# Changing an antibody's interface with MraZ

The target is the transcriptional regulator MraZ from Treponema: MEMLFGEYNNTLDDKGRIQFPAKLRSVLQQESLVVTQGLDRCLMIFSIDEWTSLNKKIVDSASLFNDQKRLVMRRFIAPAQKLDFDKSGRLSIPQTLRDYAELKGECTILGINKYMELWDSEKYKAYLEKTEDSFLKAAETMGDILM

The starting design is an antibody Fv, with each chain numbered sequentially: VH: EVQLVQSGAEVKKPGASVKVSCKASGYIFIHFFMYWVRQAPGQGLEWIGEIDTGTGDANFNEKFKSRATLTVDTSTSTAYLELSSLRSEDTAVYYCARDFRFDYWGQGTLVTVSS VL: DIQMTQSPSSLSASVGDRVTITCKASQNVDKYVAWFQQKPGKAPKGLIRSATRLESGVPSRFSGSGSGTDFTLTISSLQPEDFATYYCQQTARSPFTFGQGTKVEIK

This is the structural model for those sequences.
């Protein structure tokens, strides 16, 4: 499978559906995706294969008595939903996930190599502005990788 | 209802070019890639290429890359396949199909190449 | 290019028979195989994608299996409308090559 790249802007309709970018759909070649809560106020979107791999790693990593594992299970795994594209290539985002990411209308979809993110466009712009200095510090710390 | 309607049959001589059209209706054209496949008489299916209808970017089977051109006209929701330097072995039915699922196909366009 | 080799090239069967068509890829294609049905004078129709996923509206008597290089399309109980030519296709790497086809005929 090719890598997922790009920034795409689309609008959420009044039924909570968003047209998924044709390029990303053509790279994924799948009728279904897994969508869950992101680490920020966004959604994370995975192919079924990538989700299966990630979920296995999380489940196998530590015992259920580990507080951090339970936190990840409750906030990342439990809210995950398998969503199907409709005949028009749209993805219907459940209300609970729309509320989590505070999706209002204009959305930004990001391809990030093996997964994707879905943001409210205004919140994504604010995130980029707020994190500019933190990014520059992160780039310095990563050294030769970014060179 | 989704429909893909292709241009009519063509008869060409070796060395000529052909341009097959595929007019889409019943959906938003730029939301789906368009694919092109051909089938020689009595033979199987052969993938020619694909085009991102929103950007015009195309990818081809290397076999056709030097002779094939894929284009779109978004104002008419029409995709085009042009194949140049035709040979007798290019005689085939040419199909357009929508999306990576190939969920809707055109009716096919017979291109006959003979001297 | 990845070659897709189907077996058999043709077969004769009766209504109610279980029919099995195989497809072998020349390289690992993971699960990225689709199956199509084509009747004379018609465009192909998708049956299965991702090796095992049945397309919407396709009867449950059709099923697919396999991964890697060996794939199978099965019709559990052949019906009159199933007499057609069947093609596999890999979608792992461009060009997205098809098998040569398997013609299923009435015995």
């Amino acid at each position: 499978m090719e890598m997922l790249f790009g920034e795409y802007n689309n609008t959420l309709d009044d039924k909570g559906r968003i047209q998924f970018p044709a390029k990303l759909r053509s790279v994924l070649q799948q009728e279904s995706l897994v969508v869950t809560q992101g680490l920020d106020r966004c959604l994370m979107i995975f192919s079924i294969d990538e989700w299966t791999s990630l979920n296995k790693k999380i489940v196998d990593s530590a015992s259920l008595f580990n507080d951090q594992k339970r936190l990840v299970m409750r906030r990342f795994i439990a809210p995950a939903q398998k969503l199907d594209f409709d005949k028009s290539g749209r993805l219907s985002i459940p209300q609970t996930l729309r509320d989590y990411a505070e999706l209002k209308g204009e959305c930004t979809i990001l391809g990030i190599n093996k997964y994707m993110e879905l943001w409210d466009s205004e919140k994504y712009k604010a995130y980029l502005e707020k994190t500019e200095d933190s990014f520059l510090k992160a780039a310095e710390t990563m050294g030769d990788i970014l060179m | 209802e989704v429909q893909l309607v292709q241009s009519g049959a063509e008869v060409k001589k070796p060395g000529a070019s052909v341009k097959v059209s595929c007019k889409a209706s019943g959906y938003i054209f730029i939301h789906f890639f368009m694919y092109w496949v051909r089938q020689a008489p009595g033979q199987g299916l052969e993938w020619i290429g694909e085009i991102d209808t929103g950007t015009g970017d195309a990818n081809f089977n290397e076999k056709f890359k030097s002779r094939a051109t894929l284009t779109v006209d978004t104002s008419t929701s029409t995709a085009y396949l042009e194949l140049s330097s035709l040979r007798s072995e290019d005689t085939a039915v040419y199909y357009c199909a929508r999306d990576f699922r190939f969920d809707y196909w055109g009716q096919g366009t017979l291109v006959t190449v003979s001297s | 290019d990845i070659q897709m080799t189907q077996s058999p090239s043709s077969l004769s069967a009766s209504v109610g028979d279980r029919v099995t068509i195989t497809c072998k890829a020349s390289q690992n294609v993971d699960k990225y195989v689709a199956w199509f049905q084509q009747k004379p004078g018609k465009a192909p129709k998708g049956l299965i994608r991702s090796a095992t996923r049945l397309e919407s509206g396709v009867p449950s008597r059709f099923s697919g299996s396999g991964s890697g290089t060996d794939f199978t399309l099965t019709i559990s109980s052949l019906q009159p409308e199933d007499f057609a030519t069947y093609y596999c296709q890999q979608t792992a790497r461009s060009p997205f090559t098809f098998g040569q086809g398997t013609k299923v005929e009435i015995k």

All structures and effects on binding here are computed estimates, and none has been measured.

## Candidate 1

Q: What happens when we change heavy Phe33 to His in CDR-H1?

A: The candidate ranks lower than the starting design, which remains the running best. Heavy Phe33 rests against Ala22, Lys23 and Ser26 on a target helix. With histidine, the antibody has no reliably predicted placement. A smaller, more polar ring may be a poor match for alanine's methyl group and the hydrocarbon stem of lysine.

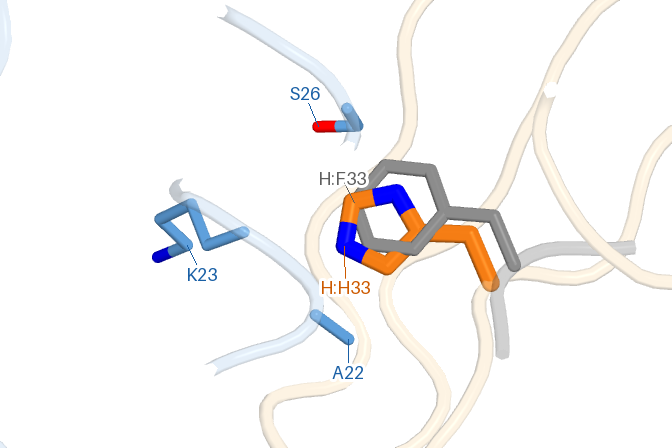
Heavy Phe33 to His beside target Ala22, Lys23 and Ser26, with the old side chain gray, the new one orange and target residues blue. In every panel, a dashed line is a polar contact in that particular model; a bond that most other predictions lack is treated as absent in the text.

## Candidate 2

Q: What does changing heavy Asp52 to Glu do in CDR-H2?

A: Predicted affinity is higher, and this becomes the running best. The aspartate only grazes target Lys23, while glutamate, one carbon longer, lies against it. The extra reach probably helps, and a negative charge suits a lysine neighbor, although no salt bridge appears between them. The gain comes despite two losses: heavy Phe32 no longer packs against target Arg25, and heavy Arg98 gives up its hydrogen bond to the backbone of target Lys87.

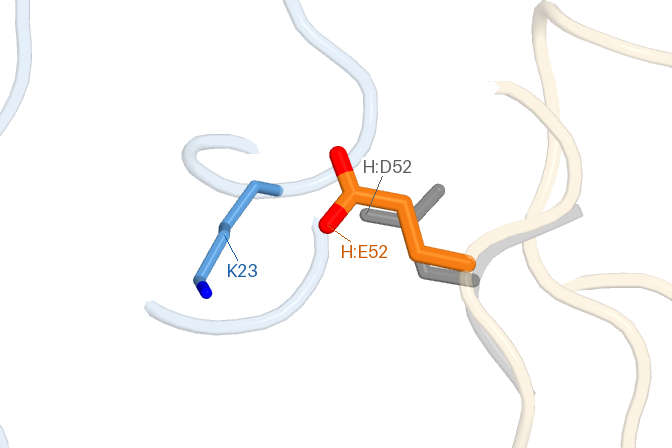
Heavy Asp52 to Glu beside target Lys23.

## Candidate 3

Q: How does the design respond to light Tyr32 to Ile in CDR-L1?

A: It ranks lower than the running best, so tyrosine stays. The tyrosine packs against Gln29 in a target loop, a residue that isoleucine hardly reaches. Isoleucine is shorter and branches close to the backbone, which may keep its bulk too far from the glutamine.

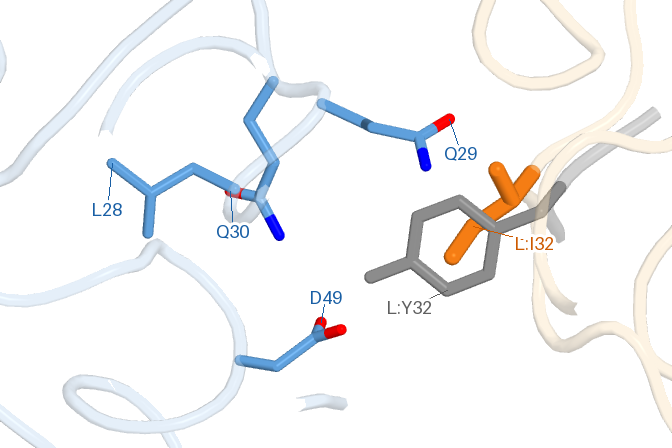
Light Tyr32 to Ile near target Leu28, Gln29, Gln30 and Asp49.

## Candidate 4

Q: What if light Asp30 to Ser, in CDR-L1, is paired with light Arg49 to Lys, in the framework?

A: Predicted affinity is lower, and neither change is kept. Serine removes a negative charge that sits near target Asp49 but makes no lasting contact itself. Light Arg49 packs against target Glu31 and forms a salt bridge with it, whereas lysine only brushes it despite having the same charge.

The surrounding contacts shift too. Light Tyr32 and Thr91 lose their packing and hydrogen bond, respectively, with target Gln29, and heavy Phe100 leaves target Ser26. In exchange, heavy Phe100 and light Tyr32 engage target Gln30, and heavy Arg98 regains its bond to target Lys87. The losses may outweigh these gains, but the two changes cannot be judged separately.

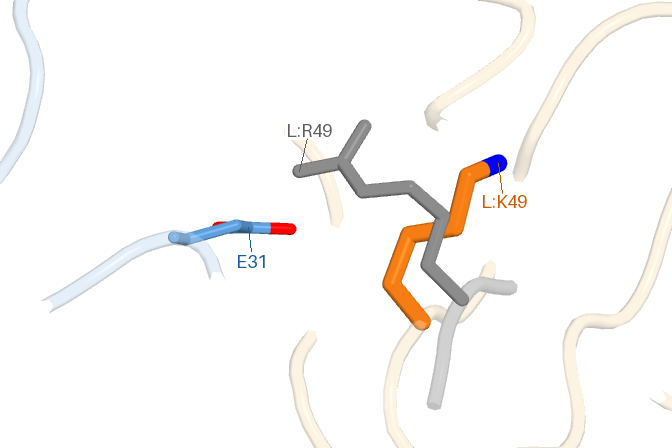
Light Arg49 to Lys beside target Glu31.

## Candidate 5

Q: Where do heavy Asp99 to Thr, in CDR-H3, and light Thr91 to Lys, in CDR-L3, take the design?

A: The pair ranks far lower, leaving the running best as it is. Heavy Asp99 forms a salt bridge with target Arg25, and light Thr91 hydrogen bonds to target Gln29 through both backbone and side chain. The candidate has no dependable predicted arrangement on the target. Neutral threonine cannot make the salt bridge, and a long lysine may not fit where a compact hydroxyl side chain does, so either could be responsible.

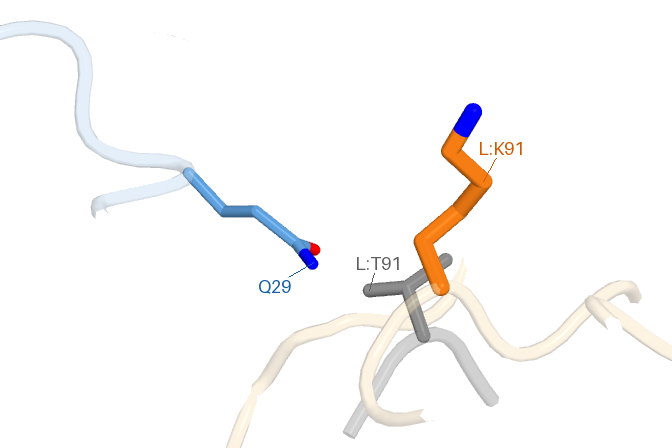
Light Thr91 to Lys beside target Gln29.

## Candidate 6

Q: What comes of heavy Tyr35 to Trp, in CDR-H1, together with light Tyr32 to His?

A: Predicted affinity is much lower, and both changes are dropped. Heavy Tyr35 makes only glancing contact with target Ser26, while light Tyr32 lies against target Gln29. With both replaced, the predicted complex is too uncertain to read. Tryptophan's double ring may crowd its surroundings, or histidine may cover the glutamine less well.

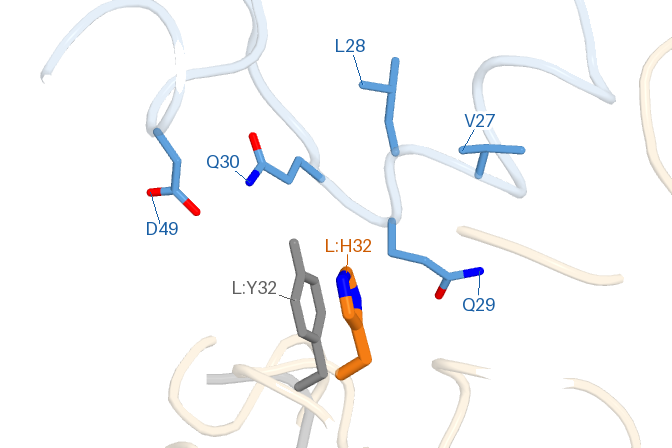
Light Tyr32 to His near target Val27, Leu28, Gln29, Gln30 and Asp49.

## Candidate 7

Q: What is the effect of heavy Glu52 to Val?

A: This single change ranks far lower, so glutamate stays. Glutamate packs against target Lys23, and with valine the antibody finds no convincing position. Valine has neither the reach nor the charge. Of the three residues tried here, the long acid does best, which suggests that both properties count beside this lysine.

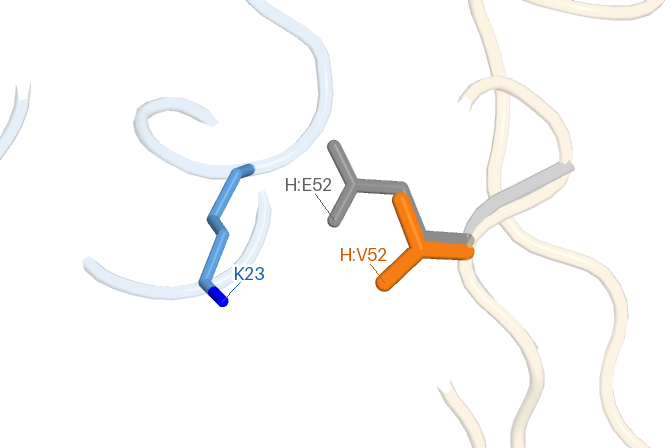
Heavy Glu52 to Val beside target Lys23, with the variant overlaid on the earlier design's pose.

## Candidate 8

Q: How does heavy Tyr35 to Trp fare alongside light Tyr32 to Phe?

A: Again, predicted affinity is far lower than for the running best, and nothing carries forward. The original tyrosines skim target Ser26 and pack against target Gln29, respectively, but the new pair gives no trustworthy structure to compare. Phenylalanine keeps tyrosine's ring and lacks only its hydroxyl, so suspicion falls on the tryptophan shared with candidate 6. That remains an inference, since the tryptophan is never tried alone.

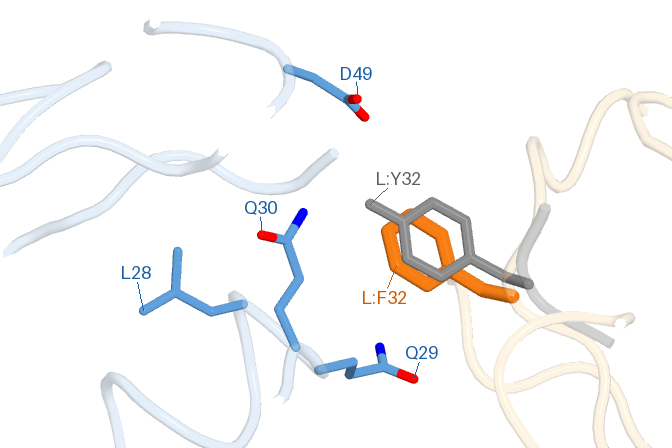
Light Tyr32 to Phe near target Leu28, Gln29, Gln30 and Asp49.

## Candidate 9

Q: What follows from heavy Phe32 to Lys in CDR-H1?

A: The design ranks much lower, and phenylalanine is retained. Its ring sits against Ser88 in a target loop, and with lysine the predicted docking becomes unreliable. The change trades a flat, nonpolar surface for a flexible, positive side chain near target Arg25 and Lys87. Lost packing and charge repulsion are both plausible causes.

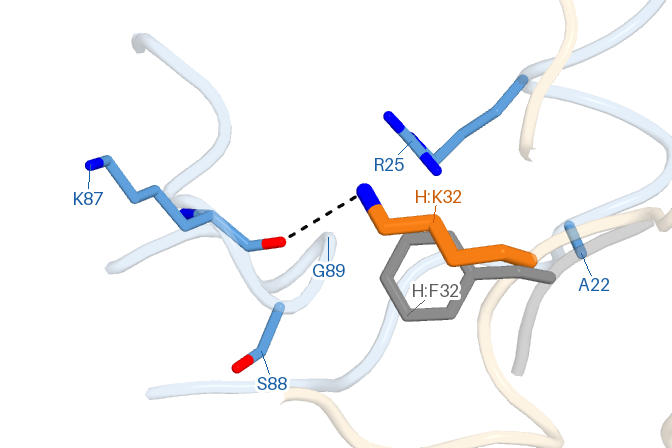
Heavy Phe32 to Lys near target Ala22, Arg25, Lys87, Ser88 and Gly89.

## Candidate 10

Q: What does light Arg53 to Thr do in CDR-L2?

A: Predicted affinity is about the same, and the running best keeps its arginine. That arginine lies against target Glu31 without forming a salt bridge, while threonine makes no consistent contact. The packing seems to contribute little, perhaps because other antibody arginines already pair with this glutamate.

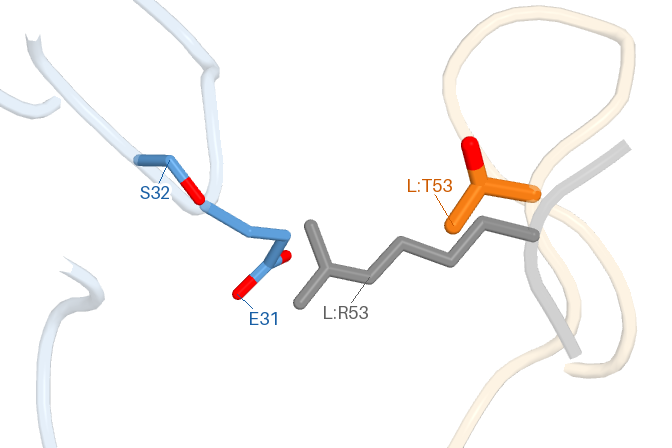
Light Arg53 to Thr near target Glu31 and Ser32.

## Candidate 11

Q: What happens with heavy His31 to Asp and heavy Phe33 to Leu, both in CDR-H1?

A: The candidate ranks higher and takes over as the running best, carrying both changes forward. Histidine packs against and hydrogen bonds to Gln19 on a target strand. Aspartate keeps the packing, loses that bond and makes another, through its backbone, to target Arg25. Leucine covers target Ala22 and Lys23, as phenylalanine does.

Elsewhere, heavy Glu50 gains a salt bridge with target Lys23, and light Arg49 stops packing against target Glu31. An added acid may suit this positive patch, and the smaller leucine may let heavy Glu50 approach the lysine. Neither change is tested alone, so the credit belongs to the pair.

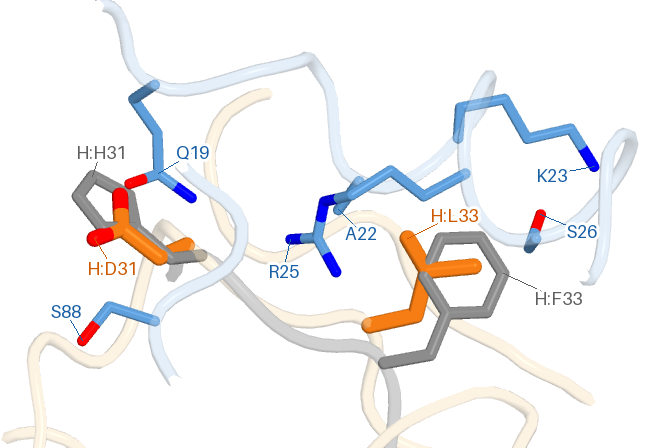
Heavy His31 to Asp and Phe33 to Leu near target Gln19, Ala22, Lys23, Arg25, Ser26 and Ser88.

## Candidate 12

Q: What about heavy Asp31 to Ala with heavy Leu33 to Ile?

A: Predicted affinity is far lower, so aspartate and leucine stay. Alanine has only faint contact with target Gln19, Ala22, Arg25 and Ser88, in place of aspartate's packing on Gln19 and backbone bond to Arg25. Isoleucine still packs against target Ala22 and Lys23. The contacts point toward position 31 as the cause, although isoleucine's different branching could also matter.

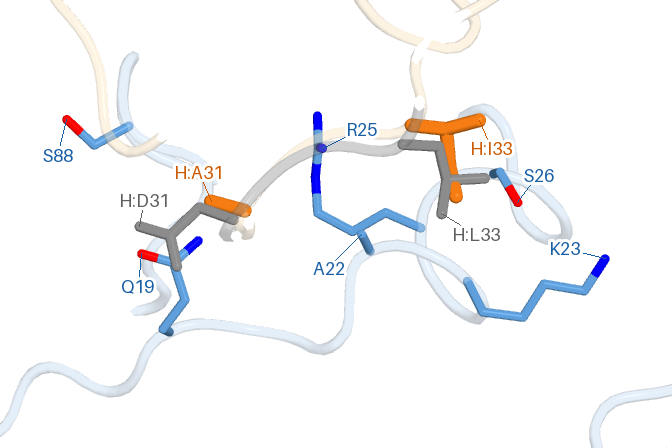
Heavy Asp31 to Ala and Leu33 to Ile near target Gln19, Ala22, Lys23, Arg25, Ser26 and Ser88.

## Candidate 13

Q: How does light Arg53 to Lys compare?

A: It ranks about level with the running best and is not adopted. The arginine now only skims target Glu31, and lysine has no persistent contact. Together with the threonine result, this suggests a peripheral position where charge makes little difference.

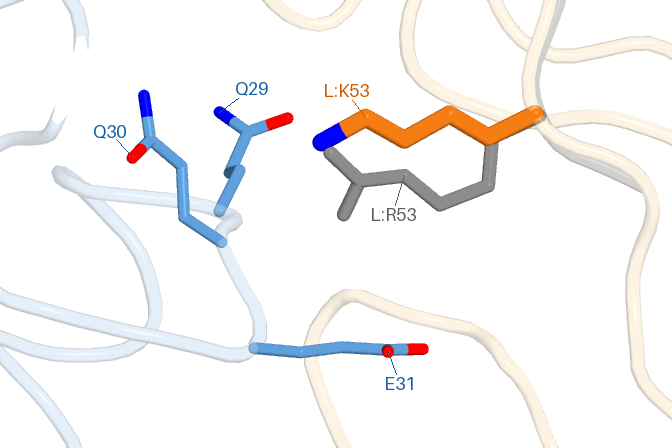
Light Arg53 to Lys near target Gln29, Gln30 and Glu31.

## Candidate 14

Q: What results from combining heavy Leu33 to Ser with light Arg53 to Ser?

A: Predicted affinity is much lower, and the running best stands. Leucine packs against target Ala22 and Lys23, whereas the arginine scarcely meets target Glu31. With two serines, no placement is predicted with confidence. Light position 53 tolerates both earlier replacements, so the likelier cause is the loss of nonpolar bulk at heavy position 33, consistent with the histidine result there.

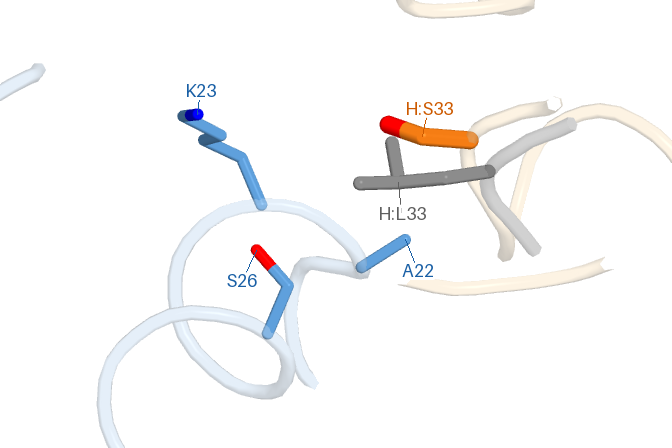
Heavy Leu33 to Ser near target Ala22, Lys23 and Ser26, with the variant overlaid on the earlier design's pose.

## Candidate 15

Q: What do heavy Phe100 to Tyr, in CDR-H3, and light Tyr32 to Met do together?

A: Predicted affinity is essentially unchanged, and neither is kept. At heavy position 100, tyrosine packs against target Arg25, Ser26 and Gln29, just as phenylalanine does. At light position 32, methionine holds on to target Gln29 but loses tyrosine's contact with target Met1. The salt bridge between light Lys31 and target Asp49 also disappears. Unbranched methionine may reach the glutamine better than isoleucine, though the two changes here could be offsetting each other.

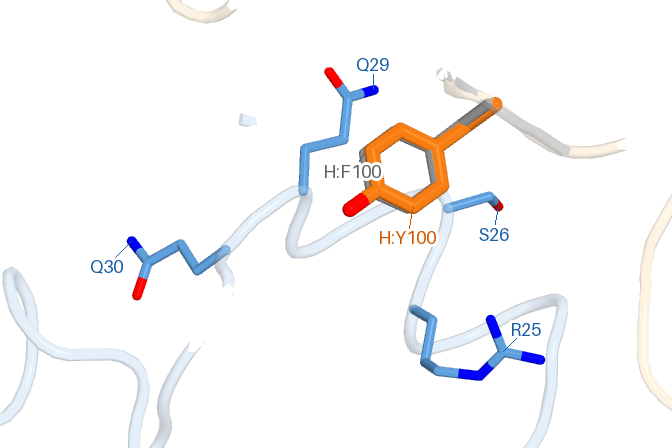
Heavy Phe100 to Tyr near target Arg25, Ser26, Gln29 and Gln30.

## What the predictions favor against MraZ

The best design overall is candidate 11: VH: EVQLVQSGAEVKKPGASVKVSCKASGYIFIDFLMYWVRQAPGQGLEWIGEIETGTGDANFNEKFKSRATLTVDTSTSTAYLELSSLRSEDTAVYYCARDFRFDYWGQGTLVTVSS VL: DIQMTQSPSSLSASVGDRVTITCKASQNVDKYVAWFQQKPGKAPKGLIRSATRLESGVPSRFSGSGSGTDFTLTISSLQPEDFATYYCQQTARSPFTFGQGTKVEIK

It carries heavy His31 to Asp, Phe33 to Leu and Asp52 to Glu. Its predicted affinity is far higher than the starting design's, with moderate confidence in the modelled interface.

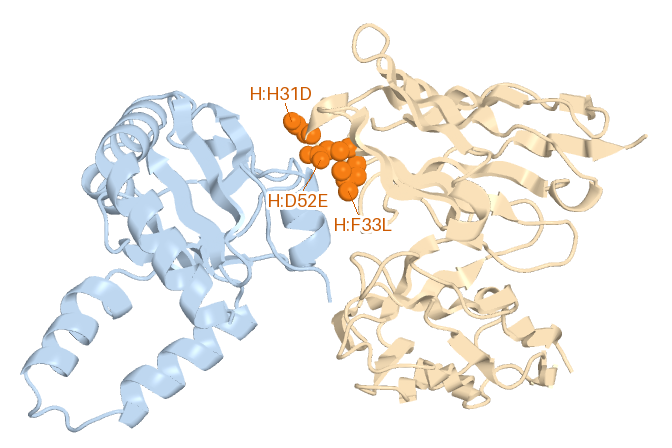
The final complex, with the target pale blue, the antibody pale orange and side chains that differ from the start shown as orange spheres.

Around target Lys23 and Arg25, the predictions favor acids. Heavy Glu50 and Asp99 form the respective salt bridges, and heavy Asp31 packs against target Gln19 while its backbone bonds to Arg25. Glutamate is preferred at heavy position 52, although it is not among the final design's main contacts.

They also favor sizeable nonpolar side chains: heavy Leu33 against target Ala22 and Lys23, heavy Phe32 against target Ser88, and an aromatic ring at heavy position 100 across target Arg25, Ser26 and Gln29. That glutamine is also met by hydrogen bonds from light Thr91 and by a far-reaching side chain at light position 32. Positive residues face the target's acids, with heavy Arg101 bridging to Glu31 and light Lys31 to Asp49, while light position 53 appears forgiving.

The predictions argue against lysine at heavy position 32, polar residues at heavy 33, valine at heavy 52 and isoleucine at light 32. On the weaker evidence of paired changes, they also discourage tryptophan at heavy 35, removing the acids at heavy 31 or 99, and lysine at light 49 or 91.